Student: What is the target?

Tutor: TsaE from Aminomonas paucivorans, a tRNA threonylcarbamoyladenosine biosynthesis protein. The site spans neighbouring strands, nearby helices and an acidic loop.

Student: Here is the target sequence: MIPHPTCLSLDSAEETTRLGEALAAALFPGLLVCLRGNLGAGKSTLAQGIGRGLGLRRMASPSFVLLREYPTSPPLVHGDLYRLQEEEIPSLHLDEYLSQGYVVLLEWAERFQATVFPDRWDLCLETPFLDDPDQPFDRRILRAWGHSAASLSSLERGIHRFTSQEQERKGQR

The starting binder is this nanobody, numbered sequentially: QVQLVESGGGLVQVGGSLRLSCVVSGSISPFYLVGWYRQAPGKRREMVADIKYTGSTNYAGSVKGRFTISRDNAKKTSYLQMNNVKPEDTGVYYCRLESERSYWGQGTQVTVSS

How are its mutants judged?

Tutor: Every structure and outcome is computed from a prediction of the complex, not measured.

Student: What does S29D do?

Tutor: Predicted binding is essentially unchanged, so the starting design stays. The binder's Ser29, in CDR1, only grazes the target's Thr6 and Cys7. Aspartate grazes those and Pro5, apparently too lightly to matter.

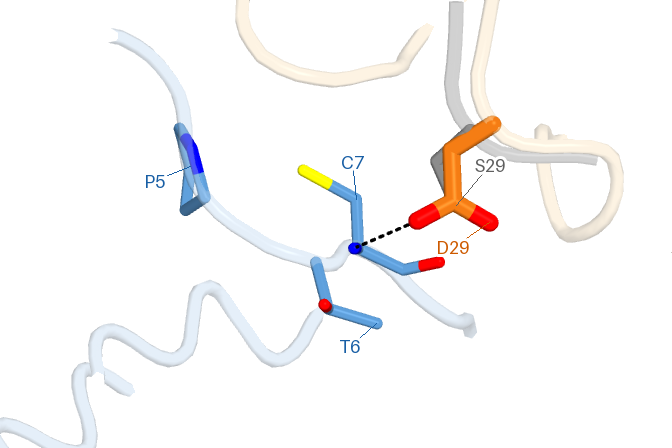
S29D near the target's Pro5, Thr6 and Cys7, with the old side chain gray, the new one orange and target residues blue. In every panel, a dashed line is a polar contact in that particular model; the discussion ignores those that don't recur across predictions.

Student: And S29W+Y53W+R101Q?

Tutor: Predicted binding is much weaker. The binder's Tyr53, in CDR2, rests against the target's Leu8 and Thr163, while Ser29 and CDR3's Arg101 are peripheral. Two tryptophans may be too bulky, but the mutant has no reliable pose to inspect.

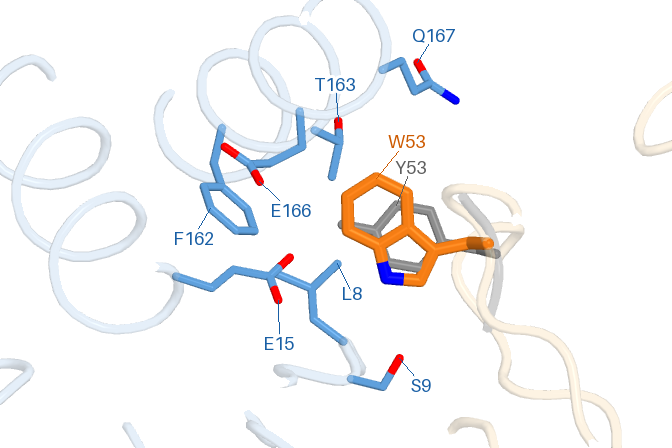
Y53W with the target's Leu8, Thr163 and Gln167.

Student: What about Y59F?

Tutor: The predicted effect is negative. The binder's Tyr59, in CDR2, has no consistent target contact, and the mutant's placement is uncertain, so contacts don't explain why removing a hydroxyl matters.

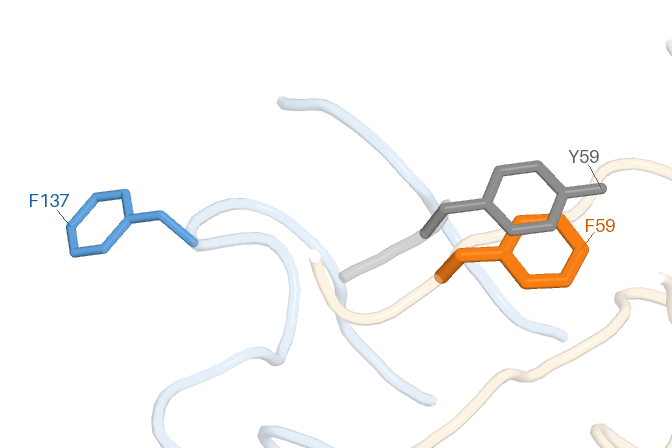
Y59F with the target's Phe137.

Student: How does L33W+R96D fare?

Tutor: The modelled interface deteriorates sharply. The binder's Leu33, in CDR1, lies against the target's Ser9, Phe129 and Arg139, and CDR3's Arg96 also meets Phe129. No dependable pose emerges; crowding or the reversed charge could be responsible.

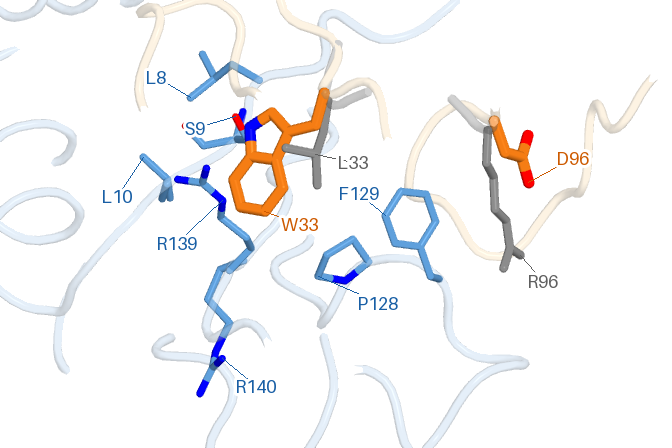
L33W+R96D laid onto the earlier pose, with the target's Ser9, Phe129 and Arg139.

Student: And L33K+Y53Q?

Tutor: It is a far poorer predicted binder, with no settled pose. Both edits replace packing side chains with more polar ones, and lysine could repel the target's Arg139, though their effects can't be separated.

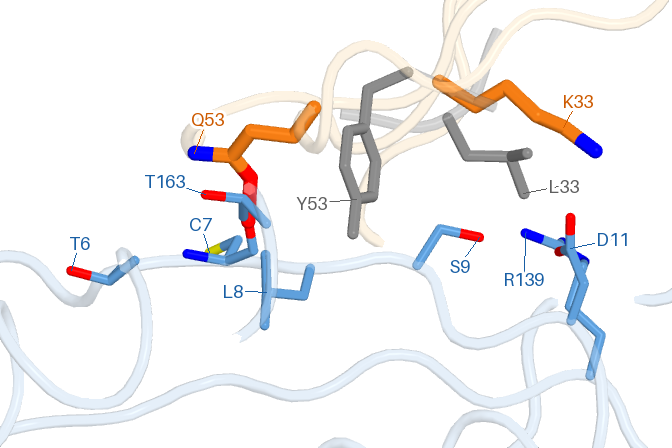
L33K+Y53Q with the target's Leu8, Ser9, Arg139 and Thr163.

Student: What happens with N58H+E100D?

Tutor: The predicted effect is neutral, and the pair isn't kept. In CDR2, histidine packs against the target's Pro136, where the binder's Asn58 only brushed Arg139. In CDR3, Asp100 preserves glutamate's contact with the target's Pro5 and backbone hydrogen bond to Arg143.

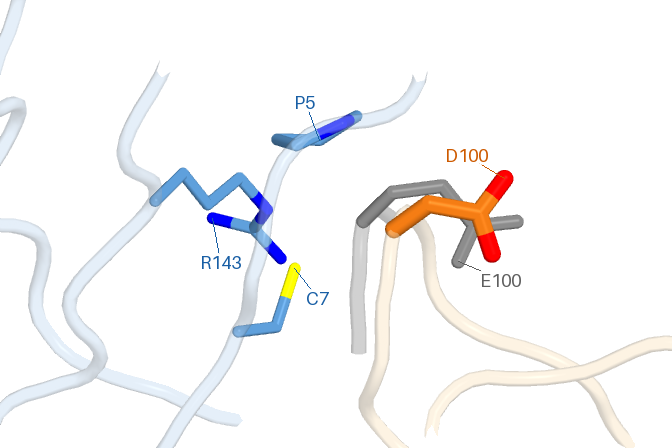
E100D with the target's Pro5, Cys7 and Arg143.

Student: And S99V?

Tutor: It is predicted to bind worse. The binder's Ser99, in CDR3, makes a backbone hydrogen bond with the target's Arg143. A larger, nonpolar side chain may disturb that arrangement, although the valine mutant can't be placed reliably.

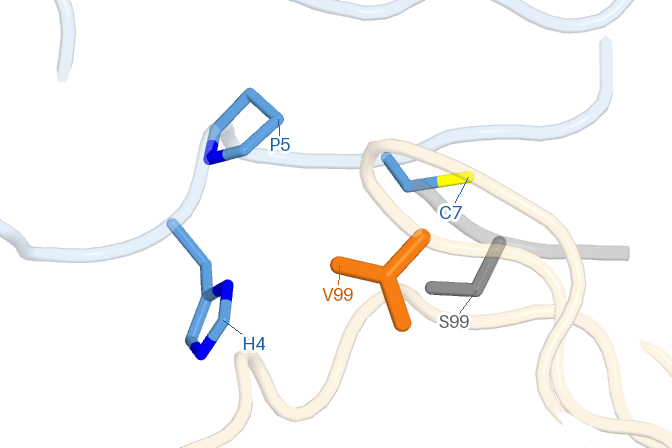
S99V with the target's His4, Pro5 and Cys7.

Student: What does I51A+G55R do?

Tutor: Predicted binding is weaker, and the pose is uncertain. Both positions are in CDR2: the binder's Ile51 has no lasting target contact, while Gly55 makes a backbone hydrogen bond with the target's Gln172. Lost internal support or lost glycine flexibility might reshape the loop.

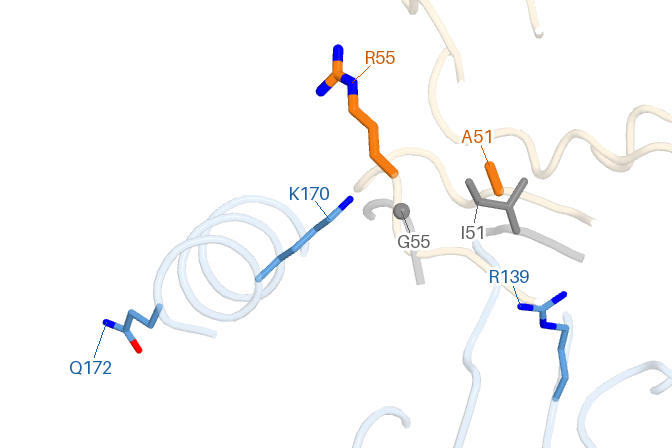
I51A+G55R with the target's Arg139, Lys170 and Gln172.

Student: How about F31Y+E100Q+R101G?

Tutor: The modelled interface improves, making this the best design so far. In CDR1, Tyr31 keeps phenylalanine's packing against the target's Thr6, Leu8, Ile159 and Thr163. Gln100 retains the backbone bond to Arg143 but leaves Pro5, and Gly101 remains marginal.

Elsewhere, the binder's Met47 and Ala60 gain contacts with the target's acidic loop, while its Tyr37 loses a hydrogen bond to Asp132 there. This mutant alone can't assign credit.

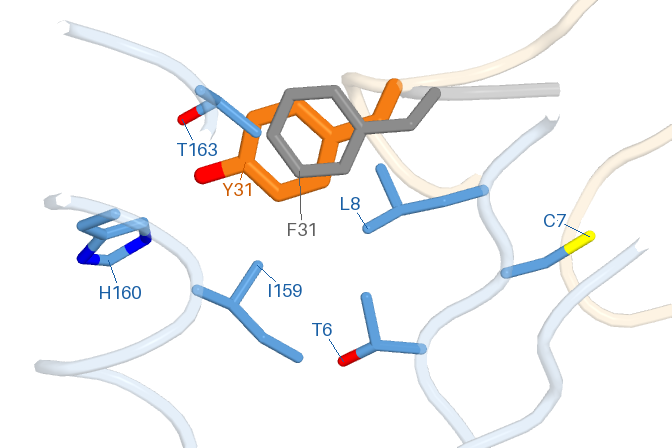
F31Y with the target's Thr6, Leu8, Ile159 and Thr163.

Student: And S99M on that background?

Tutor: The predicted effect is negative. Methionine reaches the target's Cys7 but loses serine's backbone bond to Arg143, and the binder's Met47 loses loop contacts. Together with valine, this suggests the position prefers something small and polar.

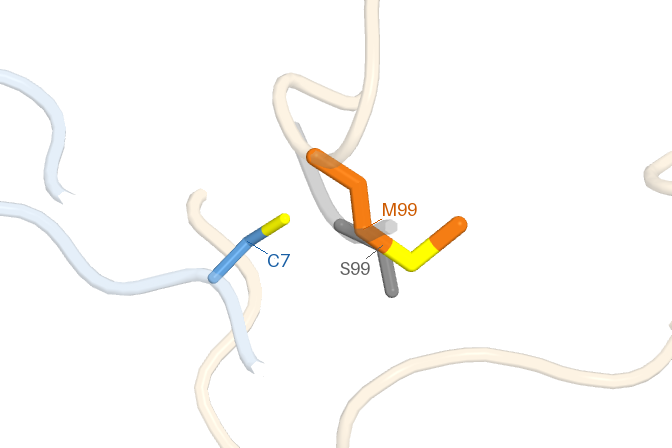
S99M with the target's Cys7.

Student: What about D50Y+E98W?

Tutor: It is predicted to bind far worse. The binder's Asp50, in CDR2, and Glu98, in CDR3, form salt bridges with the target's Arg139 and Arg143, respectively. Neutral aromatics can't replace those charges, a plausible reason no convincing pose appears.

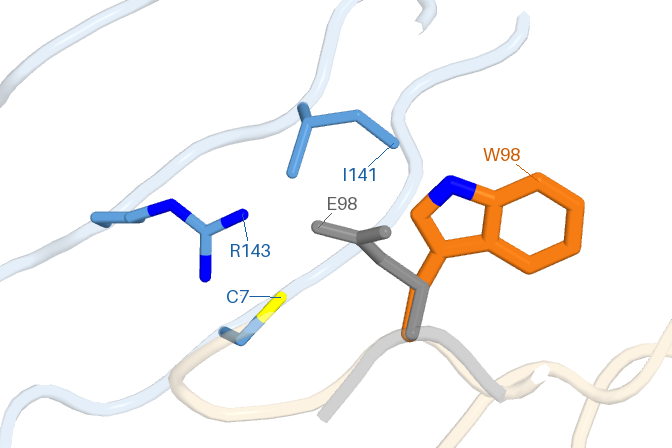
E98W laid onto the earlier pose, with the target's Cys7, Ile141 and Arg143.

Student: And Y31L+D50Q?

Tutor: Predicted binding is much weaker, without a trustworthy pose. Leucine lacks the ring that lies against the target's Leu8 and Ile159, and glutamine lacks the charge that pairs with Arg139. Either loss could matter.

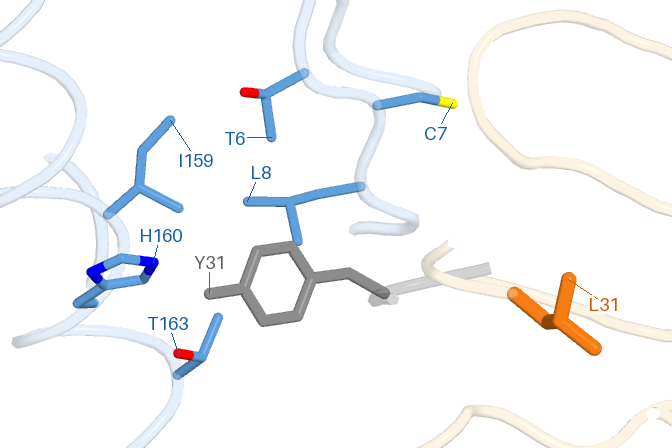
Y31L laid onto the earlier pose, with the target's Thr6, Leu8, Ile159 and Thr163.

Student: What comes of S29N+Y31G+G101Y?

Tutor: The modelled interface deteriorates severely, leaving the pose undefined. The binder's Ser29 and Gly101 merely skim the target, so removing Tyr31's well-packed ring is the likeliest cause, though it isn't isolated.

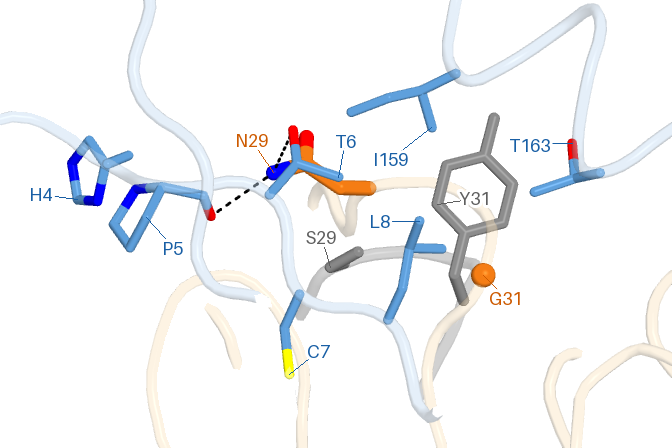
S29N+Y31G with the target's Thr6, Cys7, Leu8 and Ile159.

Student: And V34I+N58H?

Tutor: This is a better predicted binder and becomes the best design so far. Neither valine nor isoleucine at CDR1's position 34 steadily touches the target. The binder's Asn58 already packs against the target's Pro136 in this background, as does histidine. The contacts leave the gain unexplained, and neither edit can claim it alone.

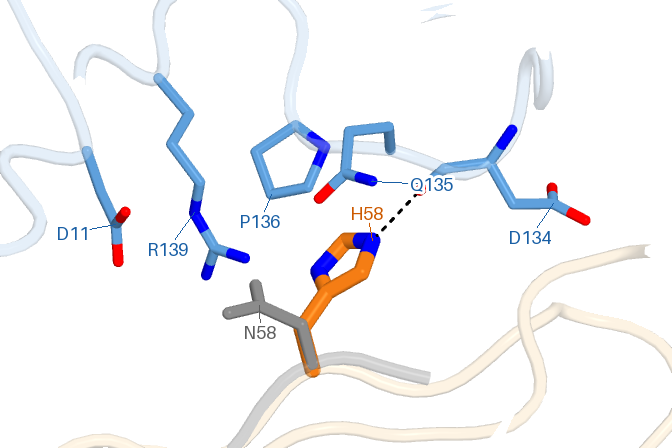
N58H with the target's Asp134, Gln135, Pro136 and Arg139.

Student: What does L33D do?

Tutor: The predicted effect is strongly negative. The binder's Leu33 packs against the target's Ser9 and Arg139, whereas the aspartate mutant finds no reliable pose. Even beside an arginine, this spot seems to need nonpolar packing more than an opposite charge.

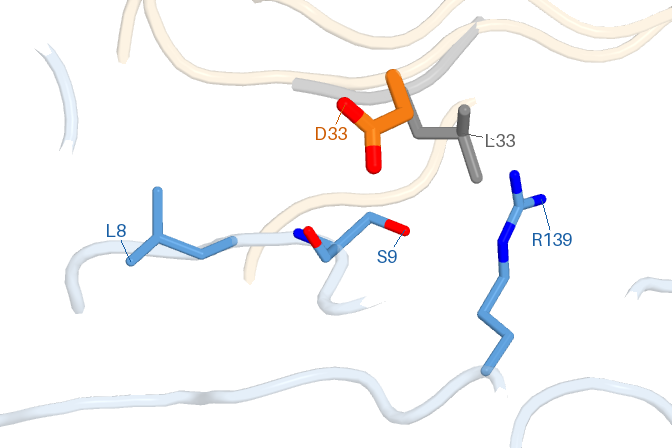
L33D laid onto the earlier pose, with the target's Leu8, Ser9 and Arg139.

Student: And the reversal, Y31F?

Tutor: It is predicted to bind worse. Phenylalanine keeps the target's Leu8, Ile159 and Thr163 but loses Thr6, and the binder's Met47 slips off Asp134. This isolates a benefit from tyrosine's hydroxyl, perhaps through extra reach toward Thr6.

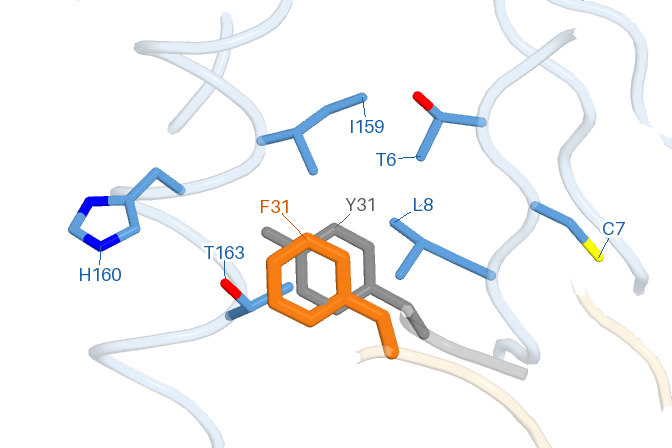
Y31F with the target's Thr6, Leu8, Ile159 and Thr163.

Student: How does L33I fare?

Tutor: Predicted binding is weaker. Isoleucine only brushes the target's Ser9 and Arg139, where leucine packs, and a new salt bridge from the binder's Arg44 to the target's Asp134 doesn't compensate. These side chains are equal in size, so shape seems to matter too.

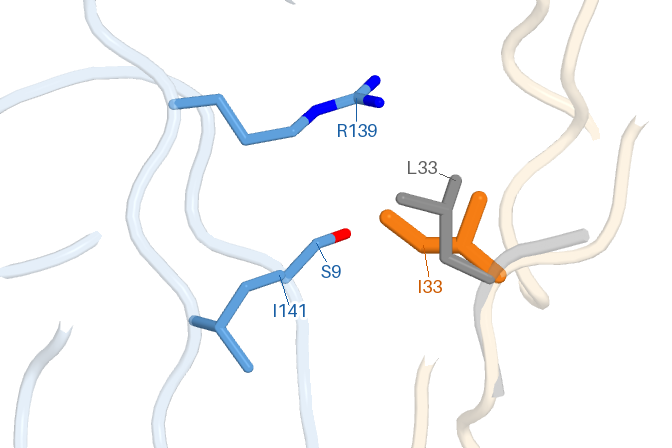
L33I with the target's Ser9, Arg139 and Ile141.

Student: And T54E?

Tutor: The modelled interface improves greatly, and the edit is kept. The binder's Thr54, in CDR2, lies against the target's Glu166, Gln167 and Lys170; glutamate retains the latter two. Attraction to Lys170 may help, but no salt bridge appears, and Glu54 sits near the target's like-charged Glu15. Contacts don't fully explain so large a gain.

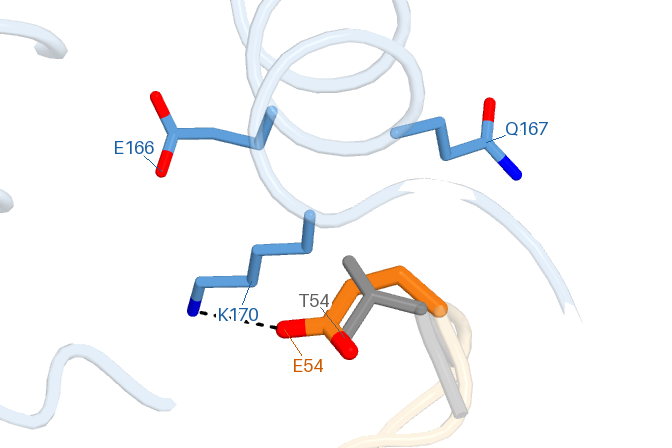
T54E with the target's Glu166, Gln167 and Lys170.

Student: Which design is best overall?

Tutor: That one, carrying F31Y+V34I+T54E+N58H+E100Q+R101G. It has a confidently modelled interface and is predicted to bind far better than the start.

Its sequence is: QVQLVESGGGLVQVGGSLRLSCVVSGSISPYYLIGWYRQAPGKRREMVADIKYEGSTHYAGSVKGRFTISRDNAKKTSYLQMNNVKPEDTGVYYCRLESQGSYWGQGTQVTVSS

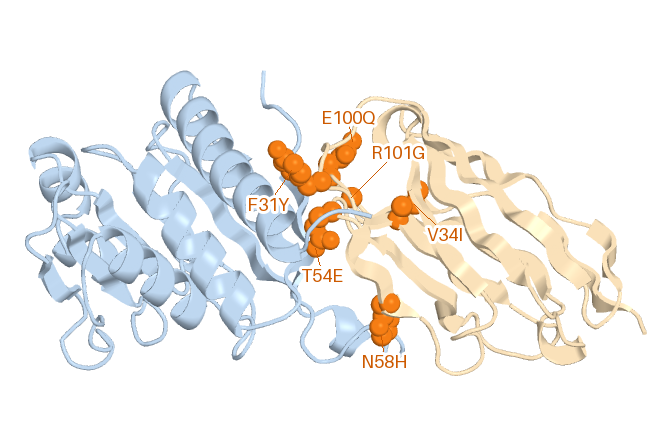
The whole final complex, with the target pale blue, the binder pale orange and side chains that differ from the start as orange spheres.

Student: What does this target want from a binder?

Tutor: The predictions favor tyrosine at binder position 31, against the target's Thr6, Leu8, Ile159 and Thr163, leucine at 33 against Arg139, and glutamate at 54 beside Gln167 and Lys170. The binder's Tyr53 adds packing on Leu8 and Thr163.

They also favor keeping complementary charges, though these aren't tested singly. The binder's Asp50 and Glu98 pair with the target's Arg139 and Arg143, and its Lys52 with Asp11 and Glu15. Its Arg44 and Arg96 pair with the acidic loop's Asp134 and Asp132.

Keep the small serine at binder position 99, with its backbone bond to the target's Arg143, and retain Tyr59. The predictions disfavor shrinking the ring at 31, introducing charge or a different shape at 33, and combinations that remove the acids at 50 or 98.